The target was a stress-response A/B barrel domain-containing protein from a Verrucomicrobiota bacterium.

Target sequence: MLAPQMHFSRTRLPIFLIFLALSLTSFNAQAANARSGQVTHVMLSWLKRPGNVDDRNVLMRGLRTLRRVRGVNDVRVGRPLPVDRSSLEQSFDLGVVGIFRDRETLEKFERDPRRRGALDAMLQPLVRRYSGYNFANE

Starting nanobody, numbered sequentially: EVQLVESGGGLVQPGGSLRLSCAASGGTLSDYYMGWFRQAPGKEREFVAAIVPVRRKTAYADSVKGRFTISADNSKNTAYLQMNSLKPEDTAVYYCAKVGLDDDGDWGQGTLVTVSS

Here is the predicted structure of the unmutated complex.
């Protein structure tokens, strides 16, 4: 899928920069290729009791288990940053970002009946709505 | 880390009842989302019921709503699954575990429930 691999050399530096850092070394090219296949899952949650610290902490504890899902490379969980800017969504109570190894891994995760049941158990008592977003790393 | 051990499985006729127990050690049960999962032969493990740390709210898979009840006794650090109106399709090994989004939790041996004439 990726374009050509290139070897790095001083006399080829301009060409290397144009065609690819991906051929700088096998290790560097492989690392870049791995990241280019990753997909990002974002979930924003609105609590039934907006701003409730205890409910948010309990929800966060449950959602952090995403870190143990096979093929999830990174997980971030946090609160919105308050800013004076109307173009930013700030009304949610908790945000989650999960970096999945590839599209297939994310799709398997989303189709898993155990995951749906576990997620319902976490969300139904505490959350009035949530929004999810998936996008590719390029 | 909390350890959970299941018990109470057995053979029961369709329409019958059975109560499973999930004893916790090495931690306080009420600090966790915990629940019951089951796996029938040749099928993937599936969620059955859970109890939430906050306000003891519960959640159930659609297939067991109205028939199964999860509860907890903090003084015994134990959770229970009361299973009523049992059907042959409820036959499975039942596991209790911390509820999480991961599919690789530490599973015990489980307790076998067989619903048969």
């Amino acid at each position: 899928m990726l374009a050509p691999q290139m070897h790095f050399s001083r006399t080829r530096l301009p060409i290397f920069l144009i065609f690819l850092a991906l051929s700088l070394t096998s290790f560097n090219a492989q690392a870049a290729n791995a990241r280019s296949g990753q997909v990002t899952h974002v979930m924003l949650s609105w609590l039934k009791r907006p701003g409730n610290v205890d409910d948010r902490n309990v929800l966060m504890r449950g959602l952090r288990t995403l870190r143990r899902v096979r093929g999830v490379n990174d997980v971030r969980v946090g609160r919105p940053l308050p800013v004076d800017r109307s173009s930013l969504e700030q009304s949610f109570d908790l945000g989650v970002v999960g970096i999945f190894r590839d599209r297939e891994t994310l799709e398997k995760f989303e189709r898993d009946p155990r995951r749906r049941g576990a997620l319902d158990a976490m969300l139904q008592p505490l959350v009035r709505r949530y929004s999810g977003y998936n996008f590719a790393n390029e | 880390e909390v350890q959970l051990v299941e018990s109470g499985g057995g053979l029961v006729q369709p329409g019958g009842s059975l109560r499973l127990s999930c004893a916790a050690s090495g931690g306080t049960l009420s600090d966790y989302y915990m629940g019951w999962f089951r796996q029938a032969p040749g099928k993937e493990r599936e969620f059955v019921a859970a109890i939430v740390p906050v306000r003891r709210k519960t959640a159930y898979a659609d297939s067991v709503k109205g028939r199964f009840t999860i509860s907890a006794d903090n003084s015994k650090n134990t959770a229970y699954l009361q299973m009523n109106s049992l059907k042959p399709e409820d036959t499975a090994v039942y596991y209790c575990a911390k509820v999480g989004l991961d599919d690789d939790g530490d599973w015990g041996q489980g307790t076998l429930v067989t619903v048969s004439s």

Nothing was measured here; every structure and outcome is a computed prediction.

## Step 1: D31A

D31A weakened predicted binding. Aspartate and alanine at this CDR1 position both only grazed target R61, while binder Y33 lost contact with target G62. A polar side chain may be preferable beside the arginine, but such faint contacts explain little. The starting design remained the incumbent.

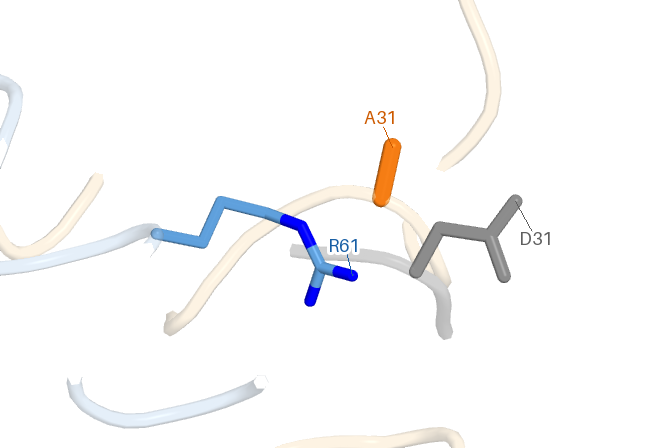
D31A near target R61, with the old side chain gray, the new one orange and target residues blue. The close-ups each come from a single predicted structure, whose polar contacts are dashed; the discussion ignores those that don't recur across predictions.

## Step 2: Y32P + L101D + D103Y + D104N

Consider Y32P + L101D + D103Y + D104N. Relative to the incumbent, predicted affinity was lowered, and no reliable pose emerged. In CDR3, L101 had nestled among target L63, L66, F109, A118, L119 and M122. Aspartate probably suited that hydrophobic pocket poorly, although the four mutations could not be separated.

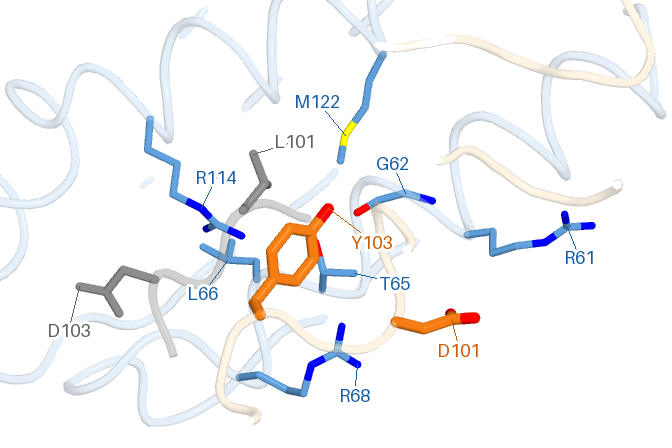
L101D and D103Y laid onto the earlier pose, near target L66, R114 and M122.

## Step 3: Y33I + K57R

For the Y33I + K57R variant, predicted binding strength grew greatly. In CDR1, isoleucine kept tyrosine's contacts with target V58 and M122 but released G62. In CDR2, lysine had merely brushed target P125, whereas arginine lay against R49, P125 and L126 and formed a salt bridge with target D55, which binder R55 gave up. Either a more compact hydrophobe or arginine's longer reach could have helped. Both mutations were carried forward.

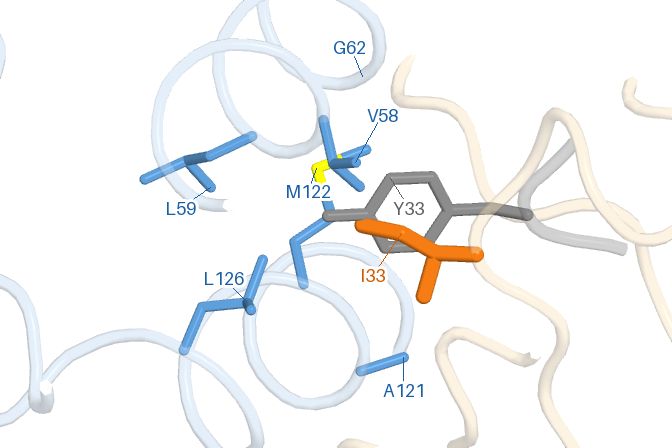
Y33I among target V58, G62 and M122.

## Step 4: L101F

The L101F variant showed a loss in predicted binding relative to the incumbent. Phenylalanine kept leucine's pocket contacts and backbone hydrogen bond to target T65, and also reached R115 and A118, but binder R57 left target L126. The rigid ring may have fitted less well despite touching more.

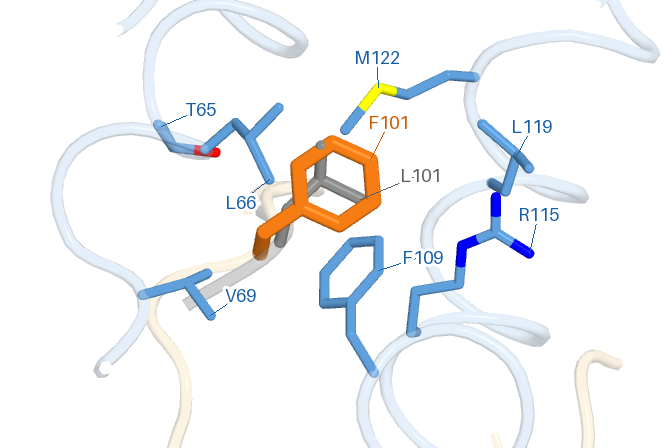
L101F among target L66, F109, R115, L119 and M122.

## Step 5: R57G + A59E + L101Y + D102E

R57G + A59E + L101Y + D102E was predicted to destabilize the complex severely, and no dependable pose was found. Glycine removed the side chain bridging to target D55, glutamate replaced a small residue against target Q124 and P125, and tyrosine brought a polar ring to the pocket. D102E lengthened the partner of target R68. Any of these could have contributed.

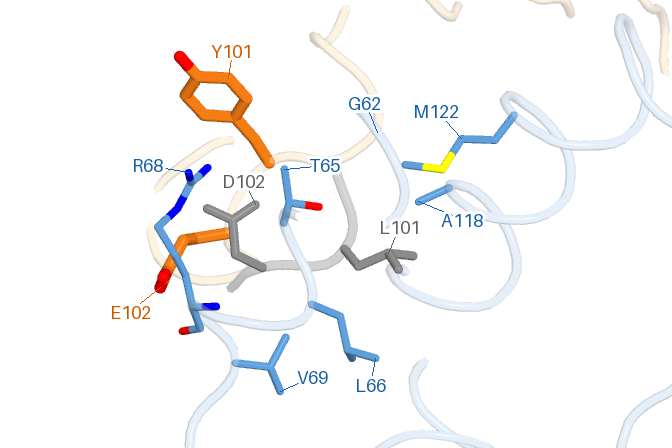
L101Y and D102E laid onto the earlier pose, near target L66, R68 and M122.

## Step 6: V52I

Predicted binding after V52I was about the same. Both side chains rested on target V58 and L126, while binder A50 lost contact with target P125. This CDR2 site apparently tolerated an extra carbon without rewarding it, and valine stayed.

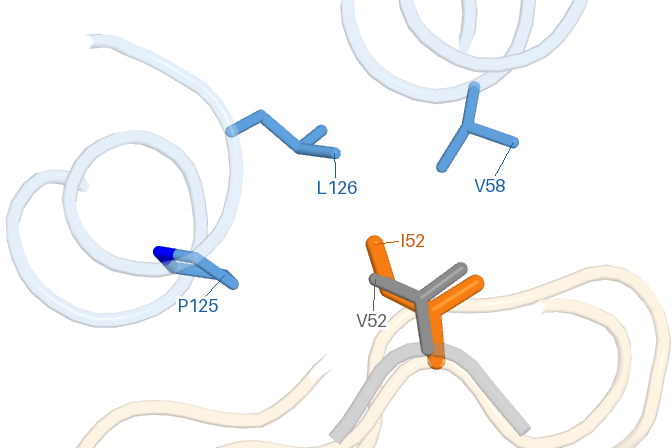
V52I beside target V58, P125 and L126.

## Step 7: G100S

G100S improved predicted binding. Glycine had scarcely reached target T65, A118 and M122; serine settled against T65. Binder F37 and L101 also gained contact with target A118, and binder F47 with target G117. Replacing flexible glycine may have steadied CDR3 beside the pocket. This variant became the incumbent.

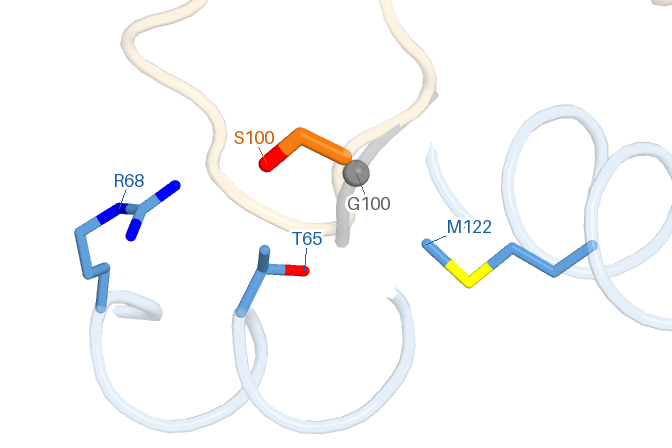
G100S near target T65, R68 and M122.

## Step 8: D103V

With D103V, predicted affinity was neither raised nor lowered appreciably. This CDR3 position traded a salt bridge with target R115 for packing against R114 and R115, and binder E44 paired with target R114. These gains perhaps offset the lost bridge and a few contacts shed elsewhere. The incumbent stood.

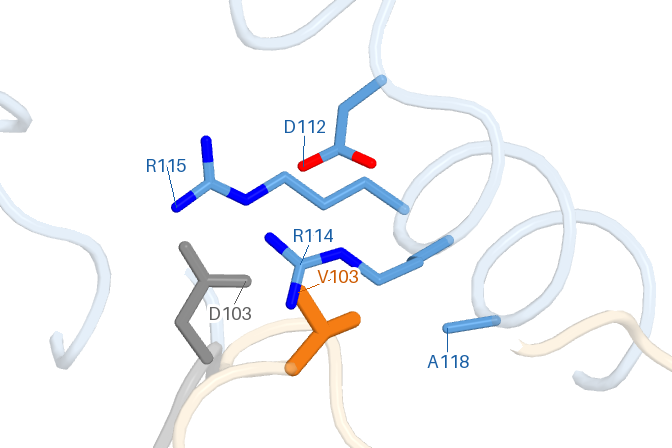
D103V near target D112, R114 and R115.

## Step 9: R55G + T58S + L101E + D103N

For the R55G + T58S + L101E + D103N variant, predicted binding strength shrank sharply. E101 abandoned the pocket and only skimmed target V69. Binder positions 55 and 103 lost their salt bridges to target D54 and R115, though N103 made a backbone hydrogen bond to target R114. Binder position 58 remained peripheral. The emptied pocket was a likely, but not isolated, cause.

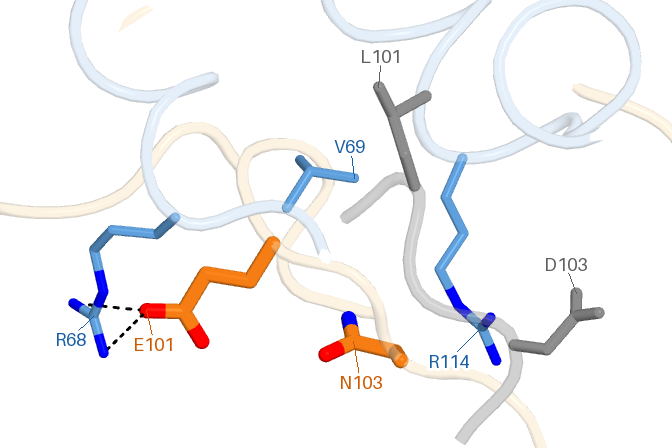
L101E and D103N near target R68, V69 and R114, with the old binder laid onto the new pose.

## Step 10: D31N + R55L + R56G + D103V

The result for D31N + R55L + R56G + D103V was a gain in predicted binding over the incumbent. Binder position 31 exchanged contact with target V58 for a backbone hydrogen bond to R61. L55 lay against target D54 and D55, replacing arginine's bridge to D54, and binder position 56 made no lasting contact either way. V103 again met target R114 and R115. Binder D104 gained a salt bridge to target R114, while binder D102 lost its bridge to target R68.

Since D103V alone had been neutral, the gain probably needed at least one other mutation. Removing two arginines may have eased repulsion near target R49. All four were kept.

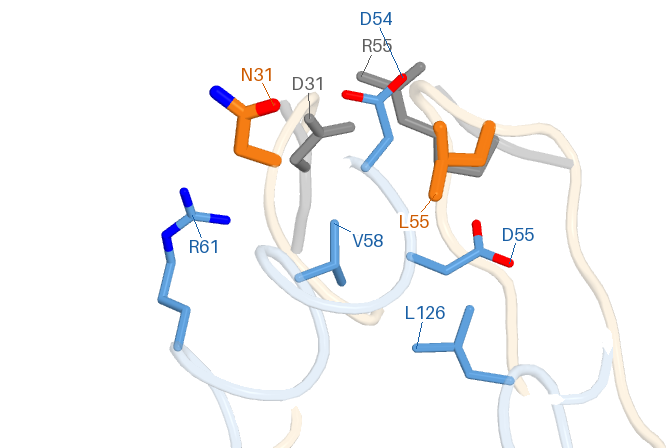
R55L and D31N near target D54, D55, V58 and R61.

## Step 11: R57T

R57T left the predicted stability of the complex essentially unchanged. Threonine only leaned on target P125, giving up arginine's bridge to D55, hydrogen bond to the P125 backbone and contact with L126. It also removed a positive charge near target K48 and R49, which may have compensated. Arginine was retained, though it appeared dispensable here.

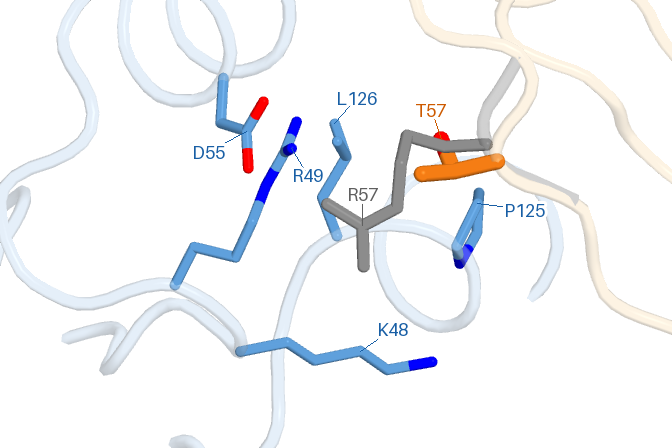
R57T near target K48, R49, D55, P125 and L126.

## Step 12: L101D + D104N

Predicted binding after L101D + D104N was far weaker, and the pose shifted. D101 left the pocket to pair with target R68. N104 lost the bridge to target R114 and instead hydrogen-bonded with target R70, F109 and D112. The new polar contacts apparently could not replace a buried leucine and the original bridge.

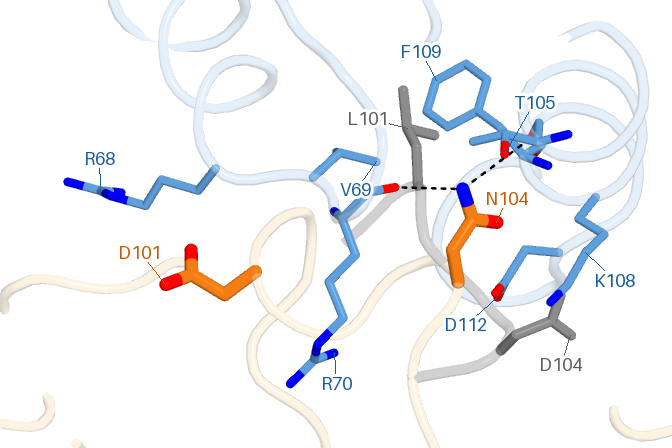
L101D and D104N near target R68, R70, F109 and D112, with the old binder laid onto the new pose.

## Step 13: V103E

V103E weakened predicted binding. Valine had lain along target R114 and R115, whereas glutamate hardly reached R115, and binder D104 lost its bridge to target R114. Aspartate had earlier matched valine here, so glutamate's length, more than its charge, may have been the problem.

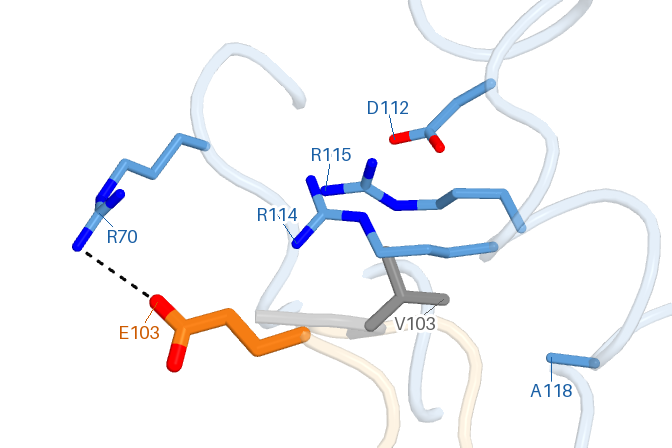
V103E near target D112, R114 and R115.

## Step 14: V99Y

With V99Y, predicted affinity fell steeply, and the binder could not be placed reliably. In CDR3, valine had fitted against target A118, A121 and M122. That closely approached helix face probably left no room for an aromatic ring.

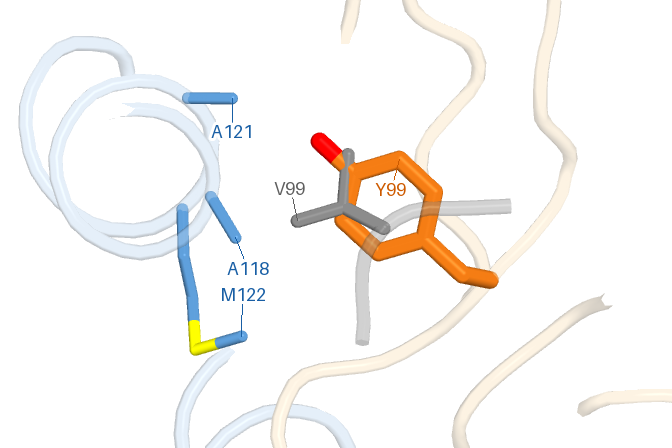
V99Y laid onto the earlier pose, against target A118, A121 and M122.

## Step 15: I33T + A59V

For the I33T + A59V variant, predicted binding strength shrank greatly, and the binder moved. T33 lost isoleucine's hold on target V58 and M122, while V59 kept target Q124 but lost P125. Added polarity at the first site, added bulk at the second, or both could have been responsible.

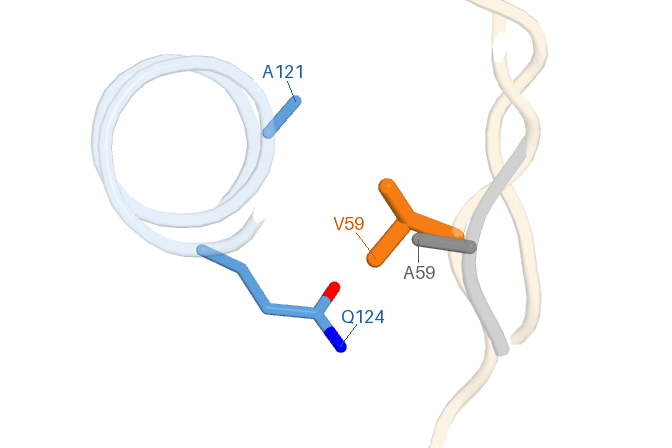
A59V near target A121 and Q124, with the old binder laid onto the new pose.

## Step 16: I33P + R57H + V99R + L101G

I33P + R57H + V99R + L101G brought a large loss in predicted binding, with no credible pose. Binder I33, V99 and L101 had all converged on target M122, so proline, a long charged side chain and glycine probably dismantled the hydrophobic core. The effect of replacing binder R57, the partner of target D55, could not be separated.

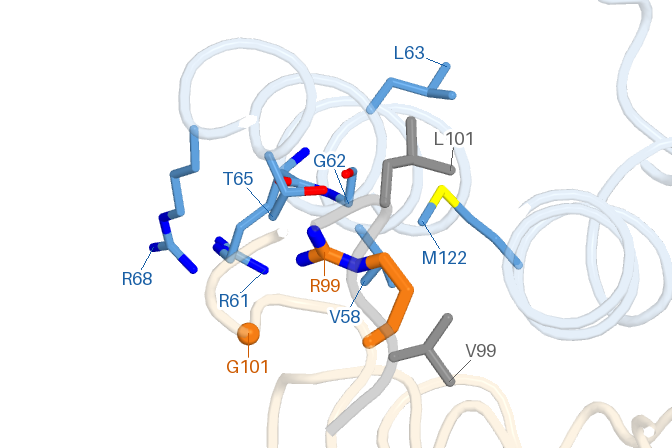
L101G and V99R laid onto the earlier pose, near target L63, T65 and M122.

## The final design

The best design came from step 10 and carried D31N + Y33I + R55L + R56G + K57R + G100S + D103V. It was predicted to bind far better than the start, with a confidently modelled interface.

Final sequence: EVQLVESGGGLVQPGGSLRLSCAASGGTLSNYIMGWFRQAPGKEREFVAAIVPVLGRTAYADSVKGRFTISADNSKNTAYLQMNSLKPEDTAVYYCAKVSLDVDGDWGQGTLVTVSS

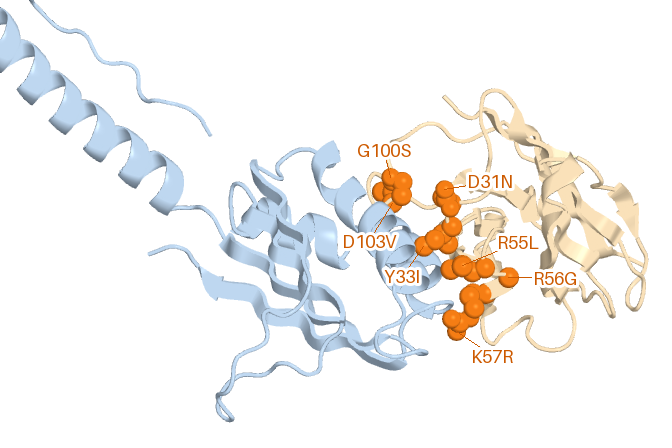
The final complex, with the target pale blue, the binder pale orange and side chains differing from the start as orange spheres.

The predictions favored compact aliphatic side chains around target M122: binder L101 in the pocket lined by target L63, L66 and L119, with I33 and V99 alongside and S100 against target T65. Framework F37 and F47 covered the target helix around A121, though neither was varied.

At the rim, the predictions allowed more freedom: valine or isoleucine at binder position 52, arginine or threonine at 57, and valine or aspartate at 103. The favored design also kept a small A59 against target P125 and an acidic D104 beside target R114. The changes to avoid were rings at binder positions 99 and 101, glutamate at 103 and, judging from combined mutations, charge at 101 or loss of the hydrophobe at 33.